# Side-chain requirements at an antibody interface with bacterial acylphosphatase

This site on a bacterial acylphosphatase posed a problem of mixed chemistry. Arginines lay among exposed aliphatic, aromatic and acidic side chains, spread over strands and adjoining loops. A binder had to cover the nonpolar surface while compensating any charged group that it deprived of water.

The target sequence was: MHHLHLVVGGRVQGVGFRVFTRQRARELGVLGTVRNLPNGTVEVRAEGAREALEQFRARVLAGPTYARVDLVEEYWDEGGSRHTDFRILA

The starting antibody Fv was: VH: EVQLVQSGAEVKKPGASVKVSCKASGYTGTIYIDHWVRQAPGQGLEWIGYITAANGKTTYARKFQGRVTMTADTSTSTVYMELSSLRSEDTAVYYCARVILLPFEEVVYWGQGTLVTVSS VL: DVQVTQSPSSLSASVGDRVTITCRSSQSSPDWDVEDDVSWYLHKPGKAPQLLIYETDLRASGVPDRFSGSGSGTDFTLTISSLQPEDFATYYCQQNDDWIWTFGQGTKVEIK

Predicted starting complex, target first:
């Protein structure tokens, strides 16, 4: 099981980014979470097969129509499963 | 190892203000949120608000809106909580808590607490 | 405003007992497809609170596997599978809604 941590900035809050991200995760079989941070960024934590996560990353960085997505942090790791679905956290 | 060290205990009279400091050491990452929480004698934990030092964004619990101000000094790695118009029911231990969002886990560090006593 | 209610307010238990504490929020997130983020804390007199569980069911680093969390919607549970002497404390659930924290009133776990 691979794990991916992304923090993205730019125009990513209030543009449907979290819903977009969950939809991409569900299409690719990726589990994890997405949430807004108070500093204006969005945190994405994801787990799945490496190839699925690489496709997921590319889709997230492209973003929905009205977003402008700047990569701020990216980390990869390997570990056990921690999630059962992909959730939007309030 | 992250450590949060708060300023010392204070005794105040009703109507005064108190400013509690919380100095962080040991971790210098930029993605964290600083919360303030208090516990009055015999009571549970009560959230006061948070500050994000990176952009100065604050959010306060409705109960404290208008009486609380949180500030940050990034050059000294210190956050502050000021509570004005003190009443006897503000007597409590005040904690700062830093949420650190590591890539694959969440960690919360707490200060040691600051006793603020409001008495005539 | 969101209210968070724990049950029970206190309980007496013996070492080795299975303990269950529940947490109910007065409402779910306003967005029906956004999930509540609930944390659980252990608090002993004279000490700072200690995070046990975050994001409903993720165990914080260094927390023993006898602690587990679960739940969805408005109902959440902390379970201690086999109570140990160091587990006698007050437990708080904490709802996180856009980084606004709401604590439950606490559950005191006492030795029988």
């Amino acid at each position: 099981m691979h794990h991916l941590h992304l923090v993205v900035g730019g125009r990513v809050q209030g543009v449907g980014f979290r819903v977009f991200t969950r939809q991409r995760a569900r299409e690719l079989g990726v589990l994890g979470t997405v949430r807004n941070l108070p500093n204006g960024t969005v945190e994405v934590r994801a787990e799945g097969a490496r190839e699925a996560l690489e496709q997921f990353r590319a889709r997230v960085l492209a973003g929905p129509t009205y977003a402008r997505v700047d990569l701020v942090e990216e980390y990869w790791d390997e570990g056990g499963s921690r999630h059962t679905d992909f959730r939007i956290l309030a | 190892e992250v450590q949060l060290v708060q300023s010392g205990a204070e005794v105040k009279k009703p109507g005064a203000s108190v400013k509690v400091s919380c100095k962080a050491s040991g971790y210098t990452g930029t993605i964290y949120i600083d919360h303030w929480v208090r516990q009055a004698p015999g009571q549970g934990l009560e959230w006061i608000g948070y500050i994000t030092a990176a952009n100065g964004k604050t959010t306060y619990a409705r109960k404290f809106q208008g009486r609380v101000t949180m500030t940050a000094d990034t050059s000294t790695s210190t956050v502050y909580m000021e509570l004005s118009s003190l009443r006897s029911e503000d007597t409590a231990v005040y904690y700062c808590a830093r949420v650190i969002l590591l890539p694959f886990e969440e960690v919360v560090y707490w200060g040691q607490g600051t006793l603020v006593t409001v008495s005539s | 405003d969101v209210q968070v209610t724990q049950s029970p307010s206190s309980l007496s238990a013996s070492v080795g007992d299975r303990v269950t504490i529940t947490c109910r929020s007065s409402q779910s997130s306003p967005d029906w497809d956004v999930e509540d983020d609930v944390s659980w804390y252990l608090h002993k007199p004279g000490k700072a609170p200690q995070l046990l569980i975050y994001e409903t069911d993720l165990r914080a680093s260094g927390v023993p596997d006898r602690f587990s969390g679960s739940g969805s919607g408005t109902d959440f549970t902390l379970t201690i599978s086999s109570l140990q002497p160091e587990d006698f404390a007050t437990y708080y659930c904490q709802q996180n809604d856009d980084w606004i924290w709401t604590f439950g009133q606490g559950t005191k776990v006492e030795i029988k």

Binder residues carry the prefix HC (heavy chain) or LC (light chain), and unprefixed residues belong to the target. Numbering is sequential along each chain. All structures and binding outcomes here were computed predictions, with no experimental measurement behind them. Each mutant was made from, and compared with, the best design so far, called the reference.

## The P38 loop and the edge of CDR-L1

Taken alone, the HC Y50K mutant was predicted to bind far less tightly than the reference, at this point the starting design. The tyrosine, in CDR-H2, had rested against P38, whereas the mutant could not be placed reliably on the target. A charged amine was probably a poor partner for the nonpolar proline ring.

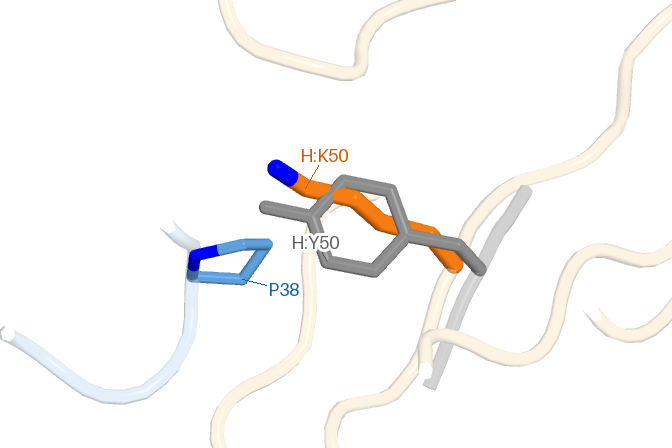
HC Y50K is shown beside P38, with the old side chain gray, the new one orange and the target blue. Each close-up shows one of several predicted models, with close polar atoms joined by dashes; only those that persist from model to model count as bonds in the text.

As far as predicted binding went, LC S29M was neutral. Neither serine nor methionine kept a consistent contact from this CDR-L1 position, so the added nonpolar surface apparently had nothing to cover.

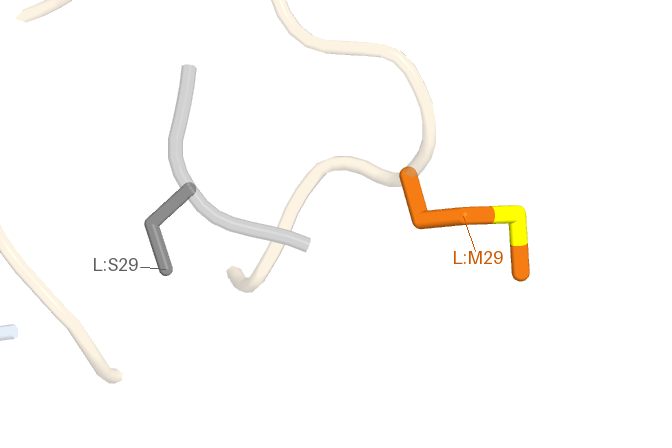
LC S29M is shown with the old binder laid onto the new pose and no target residue near enough to draw.

No effect on affinity was expected from HC Y50M. Methionine covered P38 as tyrosine had, although HC I31 lost contact with E73. Set beside the lysine mutant, this suggested that the position needed an uncharged packing surface, which did not have to be aromatic.

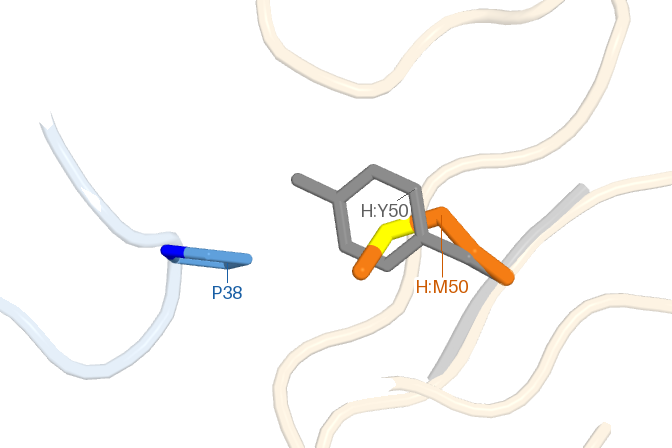
HC Y50M is shown beside P38.

With HC N55F in place, the binder matched the reference in predicted affinity. This CDR-H2 residue exchanged a hydrogen bond to the P38 backbone for packing against N39. Elsewhere, LC D57 gained a salt bridge to R87, while HC I31 left E73 and HC T52 left N39. The gains and losses may have cancelled.

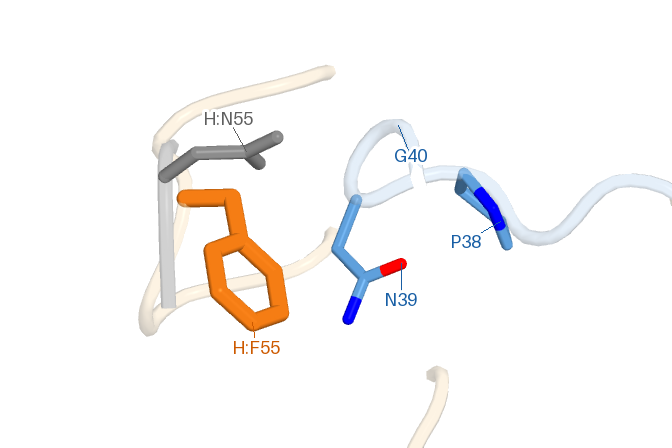
HC N55F is shown with P38, N39 and G40.

## CDR-L2 and the tip of CDR-H3

Introducing LC L58I gave no shift in computed binding. The CDR-L2 leucine had only grazed R82 and H83, and isoleucine grazed R82 alone. So light a contact was presumably insensitive to where the side chain branched.

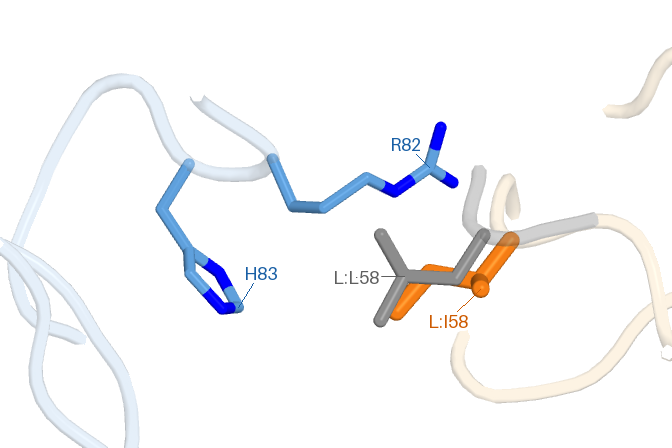
LC L58I is shown with R82 and H83.

On its own, the LC E55D mutant was predicted to bind about as tightly as the reference. The CDR-L2 glutamate had formed salt bridges with R35 and R45 and lain against L89. The shorter aspartate kept R35 and L89 but lost R45, and HC N55 lost its bond to the P38 backbone. A new hydrogen bond from the aspartate's backbone to R87 may have compensated.

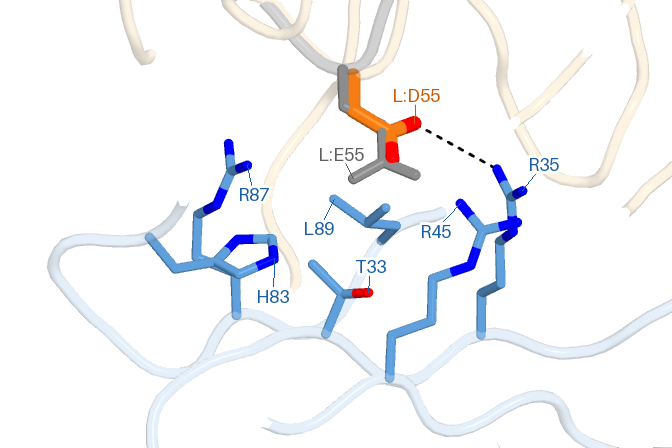
LC E55D is shown with neighbours including R35, R45, R87 and L89.

For modelled binding, HC P103Q was detrimental. Glutamine preserved this CDR-H3 residue's packing against H5 and Y75, but its backbone hydrogen bond to H5 disappeared, as did the contacts of HC I31 with E73 and HC T52 with N39. Proline restricts backbone rotation and may have held the loop in a shape suited to the target's strands.

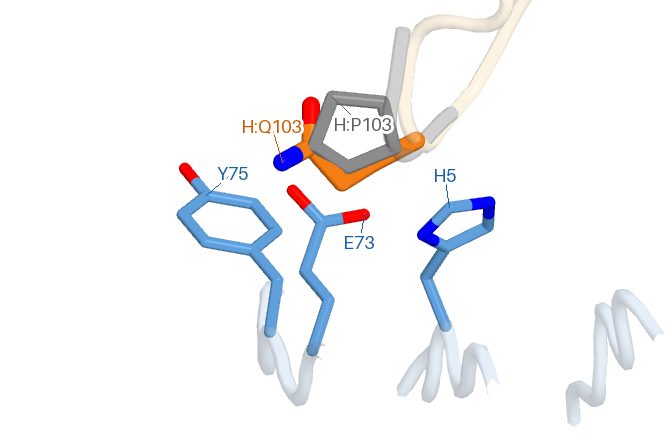
HC P103Q is shown with H5, E73 and Y75.

## CDR-H2 and the light-chain loops

The predicted effect of HC T52D on affinity was beneficial, and this mutant became the reference. The contacts did not explain the gain. Threonine had packed against N39 from CDR-H2, whereas aspartate only brushed P38 and N39, and HC N55 lost its hydrogen bond to the P38 backbone.

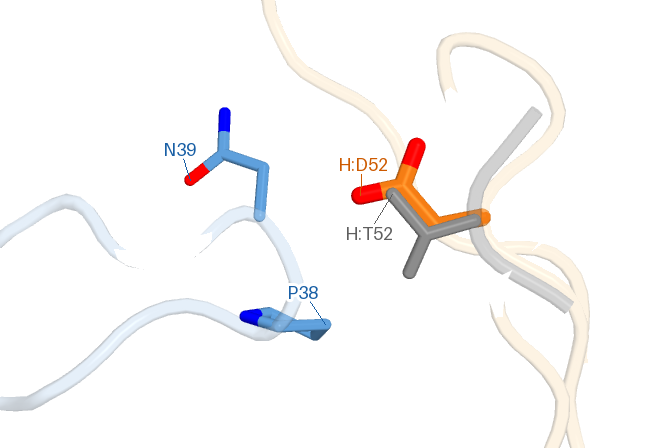
HC T52D is shown with P38 and N39.

Carrying LC D57S, the binder was expected to match the new reference. There the CDR-L2 aspartate had formed a salt bridge with R87, while serine made no lasting contact. The pair apparently contributed little, as often happens when the cost of desolvating two charges offsets their attraction.

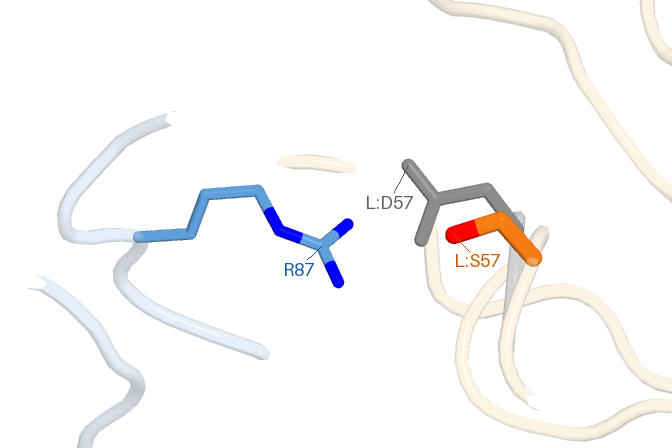
LC D57S is shown beside R87.

Introducing HC A54S improved predicted binding, and the mutation joined HC T52D in the reference. Alanine had made no steady contact from CDR-H2, and serine touched N39 only lightly. However, HC D52 now packed against P38 and HC L101 against R35, so the small polar side chain may have helped indirectly, by adjusting how the binder sat.

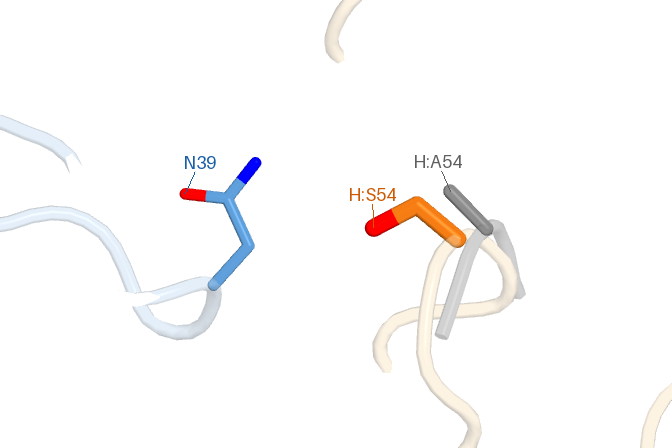
HC A54S is shown beside N39.

As a single change, LC D37K was predicted to weaken binding relative to this reference. The CDR-L1 aspartate's salt bridge with R35 gave way to lysine lying against L89. HC L101 also left R35, and LC E55 lost a backbone hydrogen bond to R87. Reversing the charge beside an arginine probably cost more than was recovered through new contacts between HC D52 and N39, or by separating the like charges of LC E35 and D85.

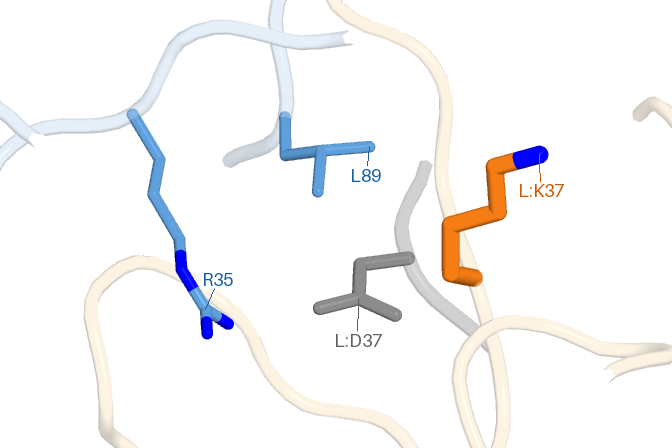
LC D37K is shown with R35 and L89.

In terms of computed binding, HC D52P was strongly detrimental. Proline still packed against P38, but HC K57 lost that contact and HC L101 left R35. HC N55 traded packing against N39 for a hydrogen bond to the P38 backbone. Unlike threonine and aspartate, proline locks the backbone and lacks an amide hydrogen, so it may have distorted CDR-H2.

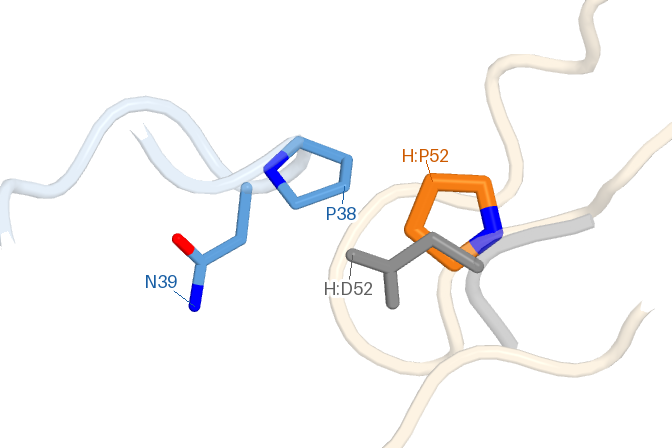
HC D52P is shown with P38 and N39.

No change in affinity was expected from LC E35D. Either acid at this CDR-L1 position lay against R87 and bonded backbone to backbone with I88. Aspartate avoided the close approach to D85 and added a hydrogen bond to the I88 backbone. These gains were perhaps offset as LC D37 lost its salt bridge to R35 and HC F104 its contact with W76.

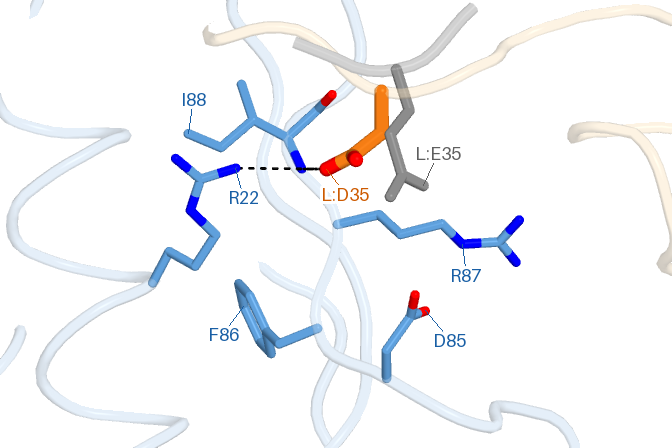
LC E35D is shown with R22, D85, F86, R87 and I88.

With LC L58F in place, the binder equalled the reference in modelled affinity. Leucine by now packed against R82, and the larger ring reached H83 as well. Together with the isoleucine mutant, this suggested a position that accepted several nonpolar shapes without rewarding extra contact.

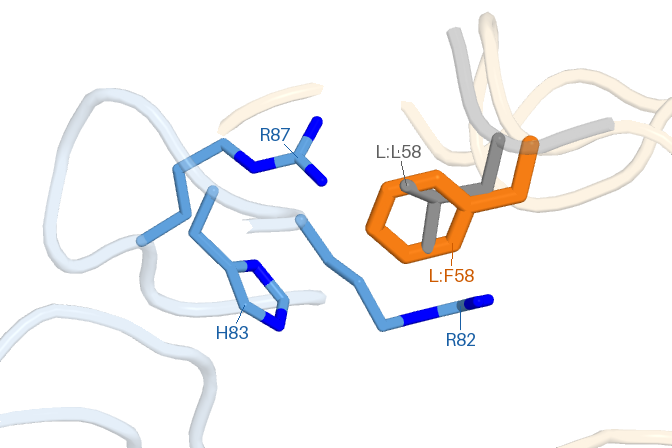
LC L58F is shown with R82, H83 and R87.

## CDR-H3 against R35 and R45

Introducing HC L101E brought a decline in predicted binding. Leucine had packed against R35 and L37. Glutamate formed salt bridges with R35 and R45, and hydrogen bonds appeared elsewhere to N39, R45 and R82, but it gave up L37 and pressed against the acidic E43. Repulsion and lost nonpolar packing plausibly outweighed the new polar contacts.

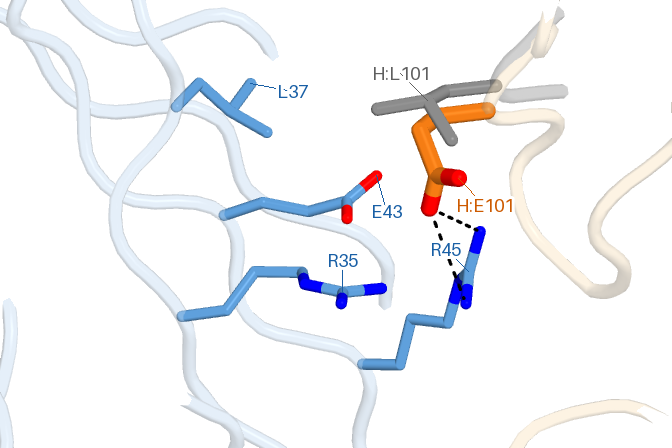
HC L101E is shown with R35, L37, E43 and R45.

Taken alone, the HC E105Y mutant was expected to bind about as tightly as the reference. Both residues bonded to R45 through their backbone, which probably explained why such different side chains were interchangeable. HC L101 lost its contact with R35 at no evident cost.

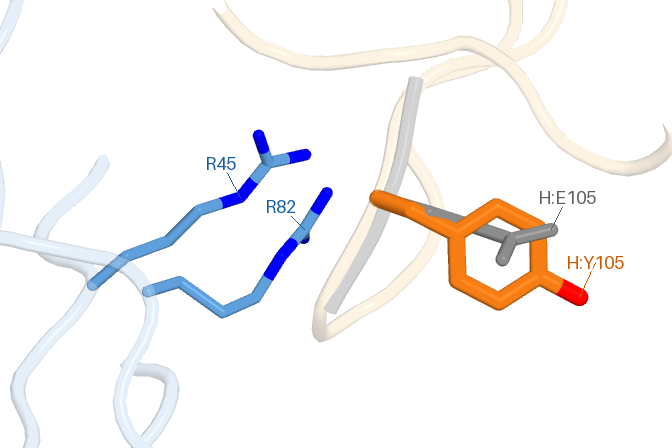
HC E105Y is shown with R45 and R82.

As far as predicted binding went, HC E106T was beneficial, and it was carried forward. A salt bridge with R35 was replaced by a hydrogen bond to R45. Further hydrogen bonds linked HC S54 to N39, the HC P103 backbone to R45 and the LC R59 backbone to R82. Because LC D37 and LC E55 already paired with R35, the glutamate may have been redundant, and a smaller, neutral residue may have let the loop settle closer.

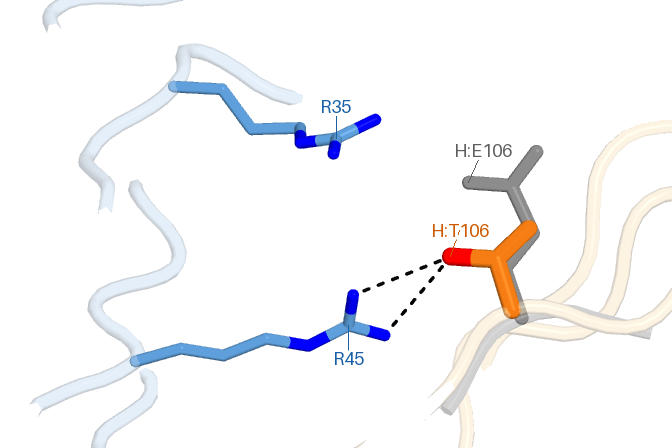
HC E106T is shown with R35 and R45.

## The interface as a whole

The best design combined HC T52D, HC A54S and HC E106T, and was predicted to bind far better than the start, with a confidently modelled interface.

Its sequence was: VH: EVQLVQSGAEVKKPGASVKVSCKASGYTGTIYIDHWVRQAPGQGLEWIGYIDASNGKTTYARKFQGRVTMTADTSTSTVYMELSSLRSEDTAVYYCARVILLPFETVVYWGQGTLVTVSS VL: DVQVTQSPSSLSASVGDRVTITCRSSQSSPDWDVEDDVSWYLHKPGKAPQLLIYETDLRASGVPDRFSGSGSGTDFTLTISSLQPEDFATYYCQQNDDWIWTFGQGTKVEIK

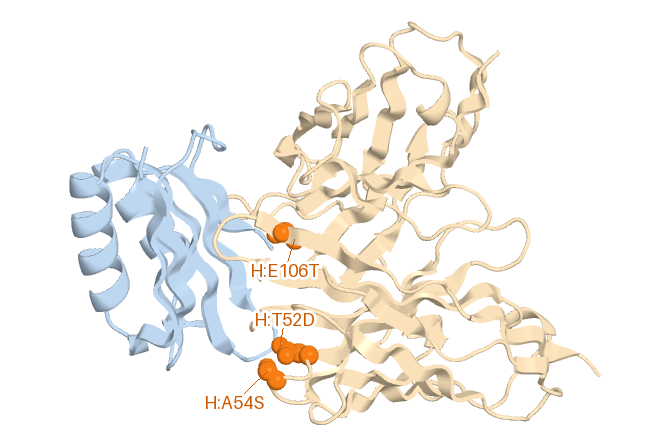
The final complex is shown with the target pale blue, the binder pale orange and the side chains that differ from the start as orange spheres.

Around P38 and N39, the predictions favored an uncharged packing residue, tyrosine or methionine, at HC 50, with aspartate at HC 52 and serine at HC 54. Across the strands they favored nonpolar leucine at HC 101, rigid proline at HC 103 and small, polar threonine at HC 106. R35 was best met by an acid at LC 37, supported by either acid at LC 55.

HC F104 lay across H3 to H5 and Y75 to D77, and LC W99 covered R35, L37 and P38. LC D33 paired with R22, and LC V34 rested on I88 and A90. None of these was mutated, so their importance was inferred from contacts alone. HC 55, HC 105, LC 29, LC 35, LC 57 and LC 58 tolerated the substitutions tried.

The predictions disfavored lysine at HC 50 or LC 37, proline at HC 52, glutamine at HC 103 and an acid at HC 101 beside E43. Despite the target's many arginines, they favored well-placed acids and preserved nonpolar packing over simply adding salt bridges.